Fitting a minibinder to a MarR-type helix-turn-helix protein

This site posed the problem of gripping a surface made largely of side chains that are comfortable in water. Glutamines, arginines and acidic residues lay across its helices and loops, with little nonpolar surface among them, and a binder that covers such groups has to replace the hydrogen bonds they lose. The target was an HTH marR-type domain-containing protein from Nitrobacteraceae.

Target sequence: MKTDFTASETSRLDAIFKALSKYQAEISLPQALALIAIARTPGLSVNELAERLDQPQQTVSRHVAVLLGRYQISETVVPRAFIRQEVNVKDPRSRALFLSPEGQSLLKALVADSRTT

Starting minibinder, 75 residues: HNRMTKEEYVEDLREYYRKYKHYRARAERAEGGSLKFARNNAKFYMEMVEDAIYNFYKNHGPDGEIIELILEALQ

Modelled complex:
Amino acid sequence: MKTDFTASETSRLDAIFKALSKYQAEISLPQALALIAIARTPGLSVNELAERLDQPQQTVSRHVAVLLGRYQISETVVPRAFIRQEVNVKDPRSRALFLSPEGQSLLKALVADSRTT
Amino acid sequence: HNRMTKEEYVEDLREYYRKYKHYRARAERAEGGSLKFARNNAKFYMEMVEDAIYNFYKNHGPDGEIIELILEALQ
């Protein structure tokens, strides 16, 4: 039976998911998508991020809290902050989201590891 | 729509508070790295409770039914 996919397409998908699997103890797929959205548009609010991801704001708030390093997945894994936030002093509920140095390093690693060679 | 119903908000609130109580109880009997783990996750779930209440209030407005549902979920 013929497949509708080229070898190049399947190799690309394989590389992407192997790269994500390598880091699965640190970041989930929804959290990676949130991190990428922040990388594309630094300074997003949580509400704007939720709109970009087409997810409920409450769910996205949970992703943001995890990315801020506030959730420890296991006793042996030290949580890392992949994003940082800046508080608007005129509106403290308005938080702007940015990559941390660790978040930038993680995305660079994912880009490098997702390439076929 | 990605908008949550009142029932969906209350179910999330109950789950987050249940998790908060779980990790708070673990922290009472933990030491060292296990204590830090339990405290971190208790704080995380309390922050999720607070955020859920804020989003619930923002999306459905204040009324007595919402307040009663919140109080029941946090019992």

No affinity was measured, and every structure and outcome here was a prediction.

In the starting model, the binder's N-terminal loop rested on target P56, and its first helix reached target Q58, R62 and E75. Its second helix lay along the target from R62 to E75. Each mutant was made from, and compared with, the best design up to that point, called the working design.

The first mutation, Y9->L, lowered predicted affinity. The tyrosine, in the binder's first helix, had rested against target Q58, and with leucine the complex could not be modelled reliably. A flat ring may have suited the glutamine better than a branched side chain.

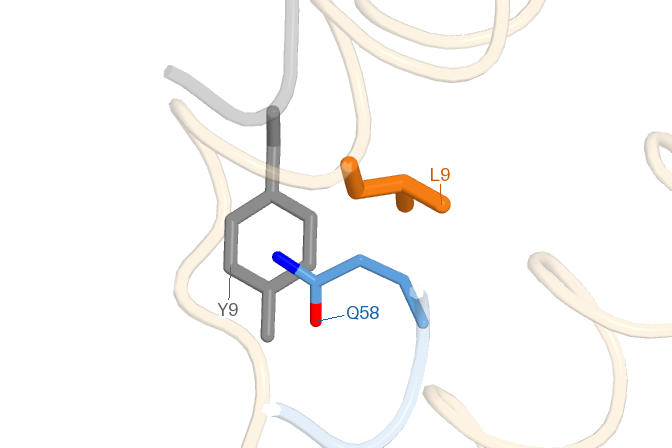
Binder Y9->L beside target Q58, with the old side chain gray, the new one orange and target residues blue. In every panel, a dashed line is a polar contact in that particular model; some don't hold up in repeat predictions, and the text doesn't count them.

Y9->R scored below the working design too. Arginine offered length and hydrogen-bond donors, yet it gave no dependable binding arrangement. Neither a greasy nor a charged side chain had replaced tyrosine at target Q58, which suggested that the ring mattered.

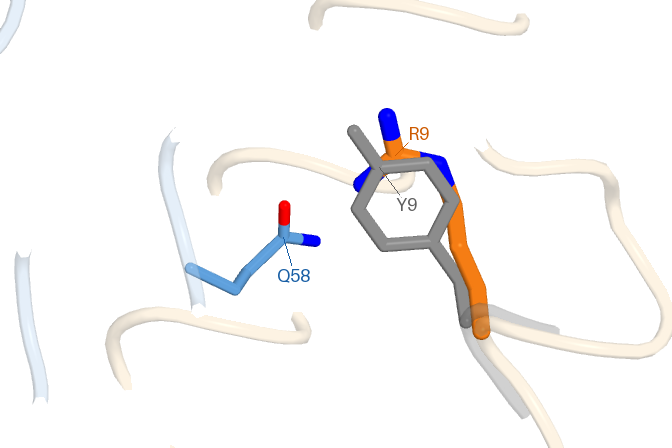
Binder Y9->R beside target Q58.

Y54->I, in the second helix, left predicted affinity about the same. The tyrosine had only grazed target R93, and isoleucine made no lasting contact, so there was apparently little to lose.

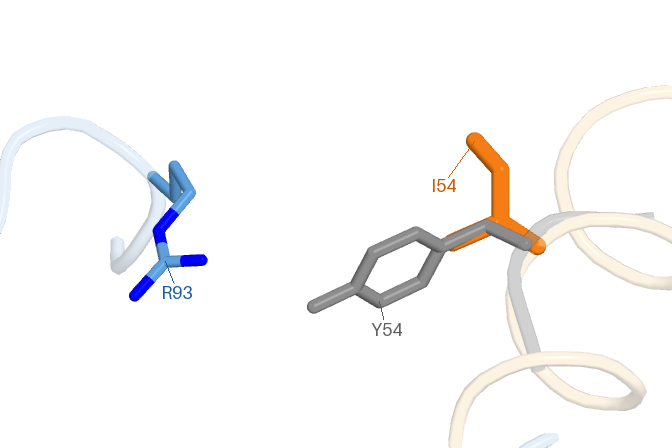
Binder Y54->I with target R93.

Y54->F also scored level. Phenylalanine settled against target R93, and binder Y16 picked up contact with target Q58. The extra packing brought no clear benefit, and the binder kept Y54.

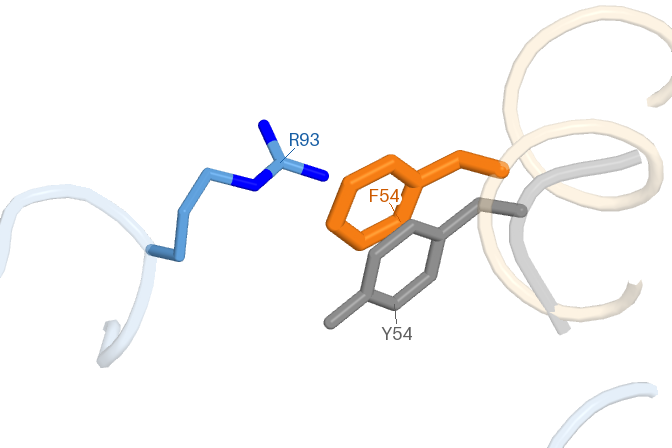
Binder Y54->F with target R93.

With N55->Y, predicted affinity was far higher. The asparagine, in the second helix, had hardly reached target Q57, Q58 and S61. Tyrosine lay against both glutamines and hydrogen-bonded to target N47. Elsewhere, binder D51 gained a salt bridge to target R93, binder N59 a hydrogen bond to target Q57, and binder N41 packing against target Q72. The larger side chain probably spanned a gap while giving the polar surface a polar partner. This mutant became the working design.

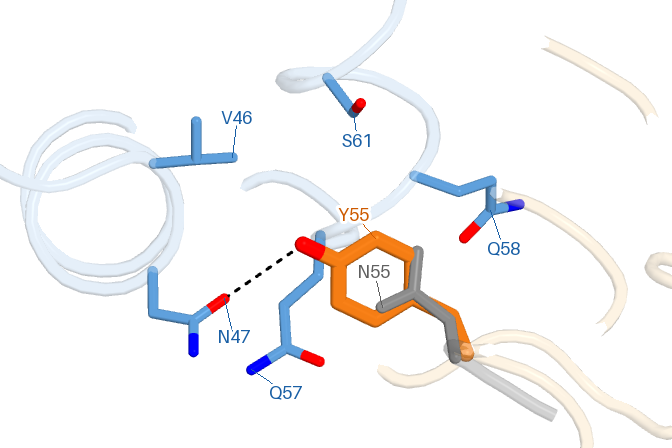
Binder N55->Y among target V46, N47, Q57, Q58 and S61.

R26->K made little difference to predicted affinity. The arginine, in the first helix, had formed a salt bridge with target E75, which lysine only brushed. Binder A52 gained contact with target Q58, while binder N59 lost its bond to target Q57. A close ion pair seemed dispensable here, but the binder retained R26.

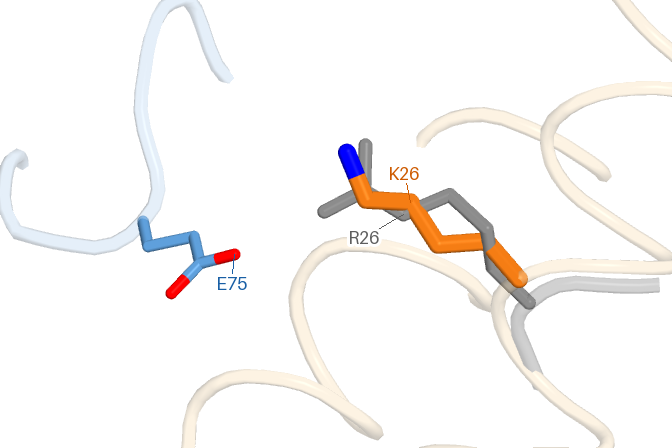
Binder R26->K near target E75.

E47->Q scored on a par with the working design. This second-helix glutamate had been at the fringe of target R70, and the neutral glutamine found no regular partner. Binder A52 again met target Q58, and the bridge from binder D51 to target R93 disappeared. The charge apparently contributed little, and the mutation was not kept.

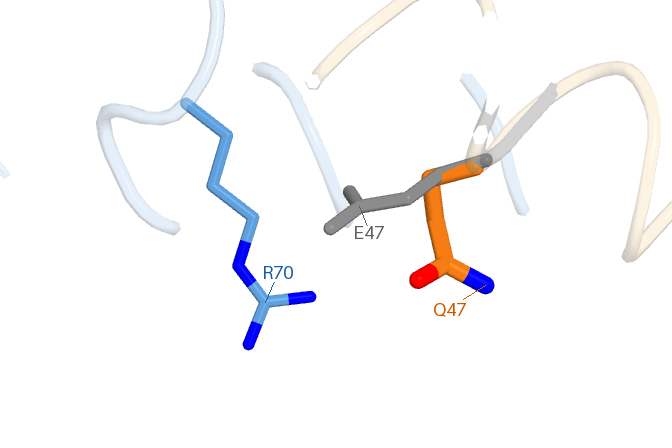
Binder E47->Q near target R70.

N41->V scored far below the working design. From the second helix, asparagine had fitted against target Y71 and Q72 and hydrogen-bonded to the backbone of Q72. The valine mutant could not be placed with confidence. Valine is similar in size but has no amide, so it may have left that backbone without a partner, and its branching near the main chain is also less suited to a helix.

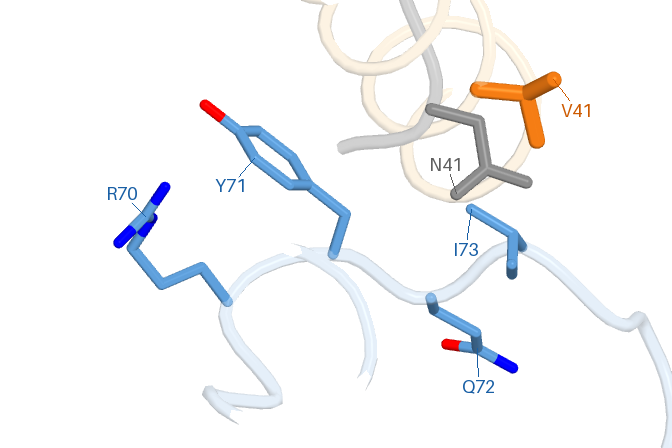
Binder N41->V with target R70, Y71, Q72 and I73.

Predicted affinity was essentially unchanged by K58->L. The lysine, late in the second helix, had skimmed target N47 and Q57, and leucine skimmed only Q57. Binder D51 lost its salt bridge and binder N59 its hydrogen bond, while binder A52 gained contact with target Q58. These polar links seemed able to come and go cheaply, and the working design stood.

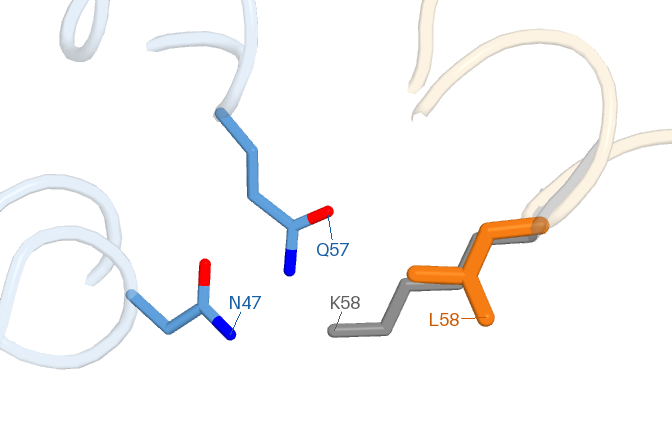
Binder K58->L near target N47 and Q57.

The double mutant F37->L with Y55->F had lower predicted affinity. In the second helix, leucine kept the contacts of binder F37 with target Q72, S74 and E75. Phenylalanine at binder position 55 still covered target Q57 and Q58 but had no hydroxyl for target N47. Links from binder N2 to the backbone of target D54, and from binder R26 to target E75, also vanished. The missing hydroxyl was a plausible cause, although neither mutation was tested alone.

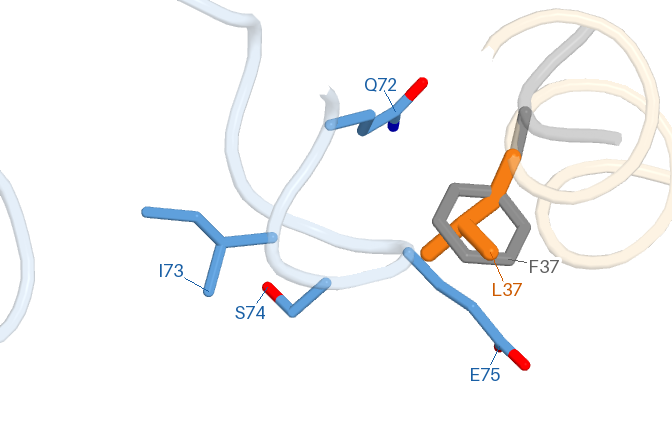
Binder F37->L with target Q72, I73, S74 and E75.

Combining N2->L with F44->I made predicted affinity far lower. In the binder's opening loop, N2 had lain along target D54, Q55 and P56 and bonded to the backbone of D54. Binder F44, in the second helix, had nestled among target A65, V66, R70 and Y71, a comparatively nonpolar patch. No trustworthy complex emerged. Isoleucine may have filled that patch poorly, but losing the loop's amide could also have contributed.

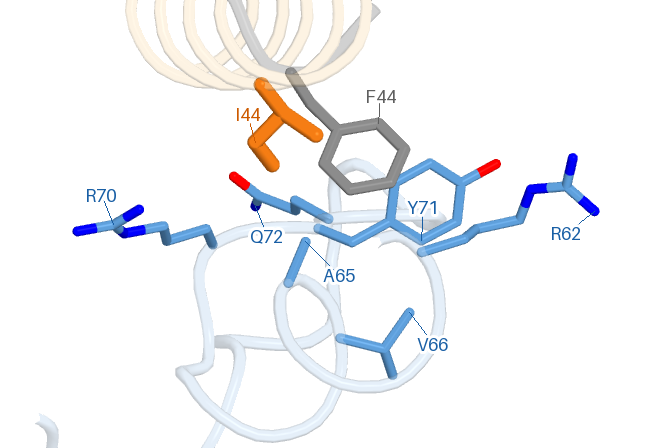
Binder F44->I among target R62, A65, V66, R70, Y71 and Q72.

R26->P with Y55->N scored far below the working design, and its position on the target was uncertain. It removed the arginine that paired with target E75 and the tyrosine that engaged target N47, Q57 and Q58. Returning to asparagine undid the earlier large gain and might have been enough by itself. Proline, which lacks a backbone NH, may also have disrupted the first helix.

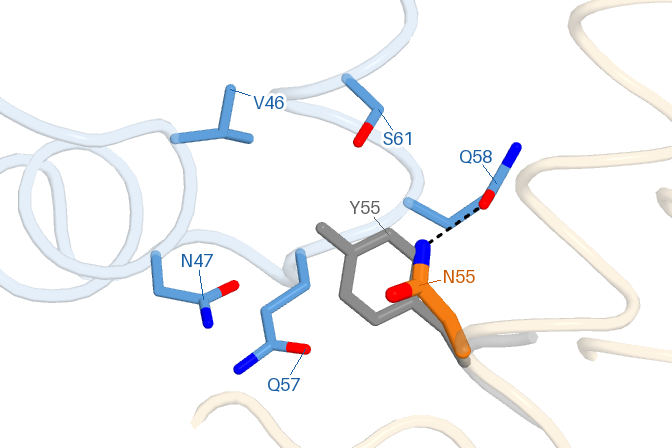
Binder Y55->N among target V46, N47, Q57, Q58 and S61.

For E47->D with Y55->H, predicted affinity was lower. The shorter acid gave up a marginal contact with target R70. Histidine touched and hydrogen-bonded to target Q57 but no longer engaged target N47 or Q58, and binder D51 and N59 lost their hydrogen bonds to target S61 and Q57, respectively. Because binder position 47 had tolerated glutamine, the smaller ring was the likelier cause, though the pair could not establish that.

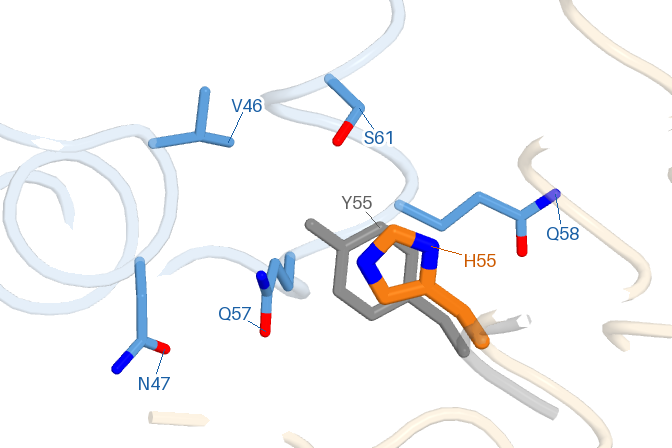
Binder Y55->H among target V46, N47, Q57, Q58 and S61.

F44->L with D51->E fell far below the working design. The aspartate, in the second helix, had bonded to target S61 and R93, while the phenylalanine had covered the patch around target A65 and V66. The mutant's model was too uncertain to yield contacts. Both mutants lacking binder F44 had now fared badly, hinting at a need for the ring, but here the longer acid could also have misplaced its charge.

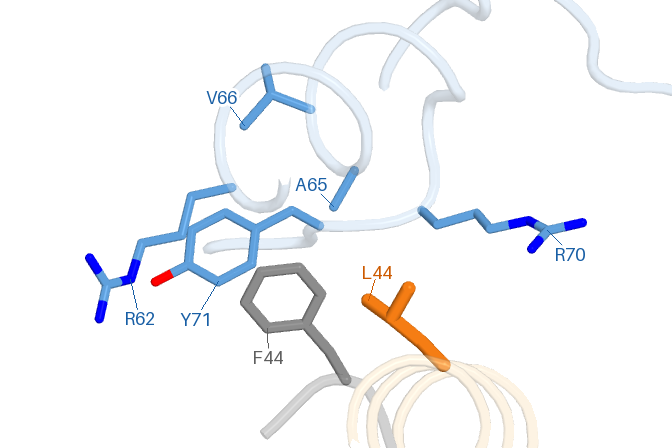
Binder F44->L among target R62, A65, V66, R70 and Y71.

M4->S scored above the working design. Methionine, in the opening loop, had leaned on target P56 and Q58, whereas serine hydrogen-bonded to Q58. Binder N2 gained contact with target A50, giving up target P56 and its bond to the D54 backbone, and binder D51 lost its salt bridge. A small polar side chain seemed to let the loop settle more favorably. The mutation was carried forward alongside binder Y55.

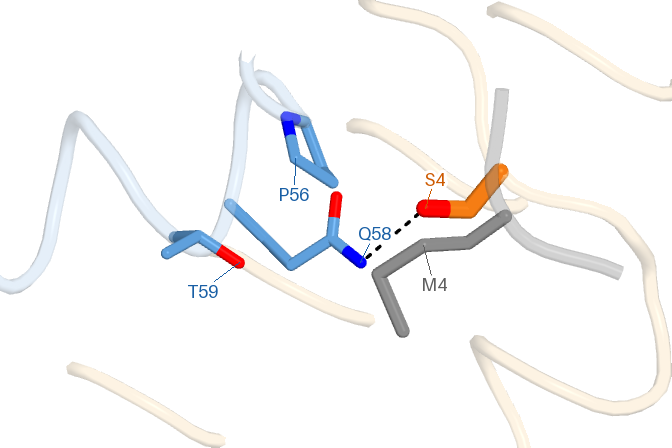
Binder M4->S with target P56, Q58 and T59.

Predicted affinity was far lower for Y9->Q with Y16->E, both in the first helix. Glutamine still rested on target Q58. Binder Y16 had packed against and hydrogen-bonded to target R62, and now both the glutamate and binder D12 formed salt bridges with that arginine. Binder N2 lost contact with target A50, and binder N59 its bond to target Q57. The new ion pairs presumably could not repay the cost of shedding water and losing two rings, though each mutation's share was unknown.

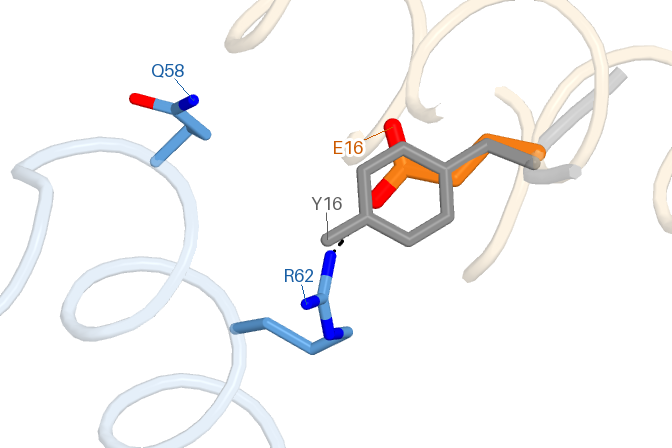
Binder Y16->E with target Q58 and R62.

E7->A with N40->R gave higher predicted affinity. Binder position 7, in the first helix, had no persistent target contact before or after. In the second helix, binder N40 had bonded to the backbone of target R70, whereas arginine stretched along target R70, Q72 and P79 and hydrogen-bonded to Q72. That broader contact offered an explanation, but alanine might also have steadied its helix. Both mutations were kept.

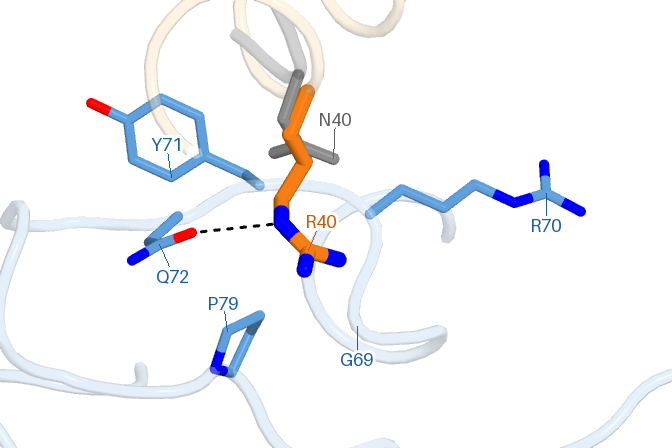
Binder N40->R with target G69, R70, Y71, Q72 and P79.

This mutant was the best design overall. It carried M4->S, E7->A, N40->R and N55->Y, with a confidently modelled interface and predicted affinity far above that of the start.

Final sequence: HNRSTKAEYVEDLREYYRKYKHYRARAERAEGGSLKFARRNAKFYMEMVEDAIYYFYKNHGPDGEIIELILEALQ

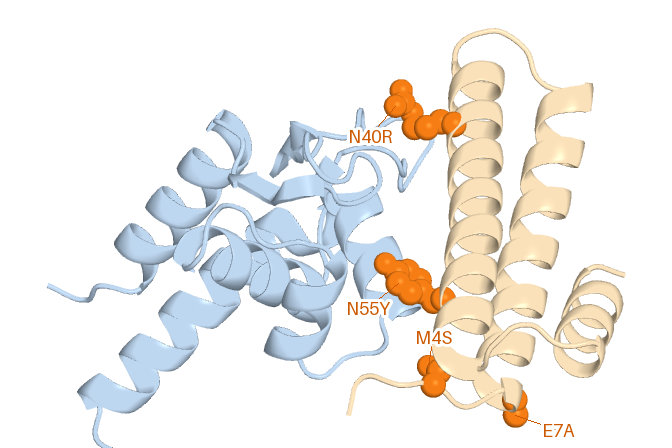
The final complex, with the target pale blue, the binder pale orange and side chains that differ from the start as orange spheres.

For this polar target, the predictions favored aromatic rings laid across long side chains, supported by well-placed hydrogen bonds. The clearest preferences in the binder were tyrosine at 55, reaching target N47, Q57 and Q58; tyrosine at 9 and serine at 4, both meeting target Q58; and asparagine at 41, bonding to the backbone of target Q72. Paired mutations gave more tentative support to phenylalanine at 44 on the nonpolar patch, tyrosine at 16 against target R62, and arginine at 40 along target Q72.

The predictions were indifferent to the single changes tried at binder positions 26, 47, 54 and 58. They argued against trading the central rings for aliphatic or charged side chains, against replacing the amide at binder position 41 with a branched nonpolar group, and against counting on added salt bridges to make up for lost aromatic packing.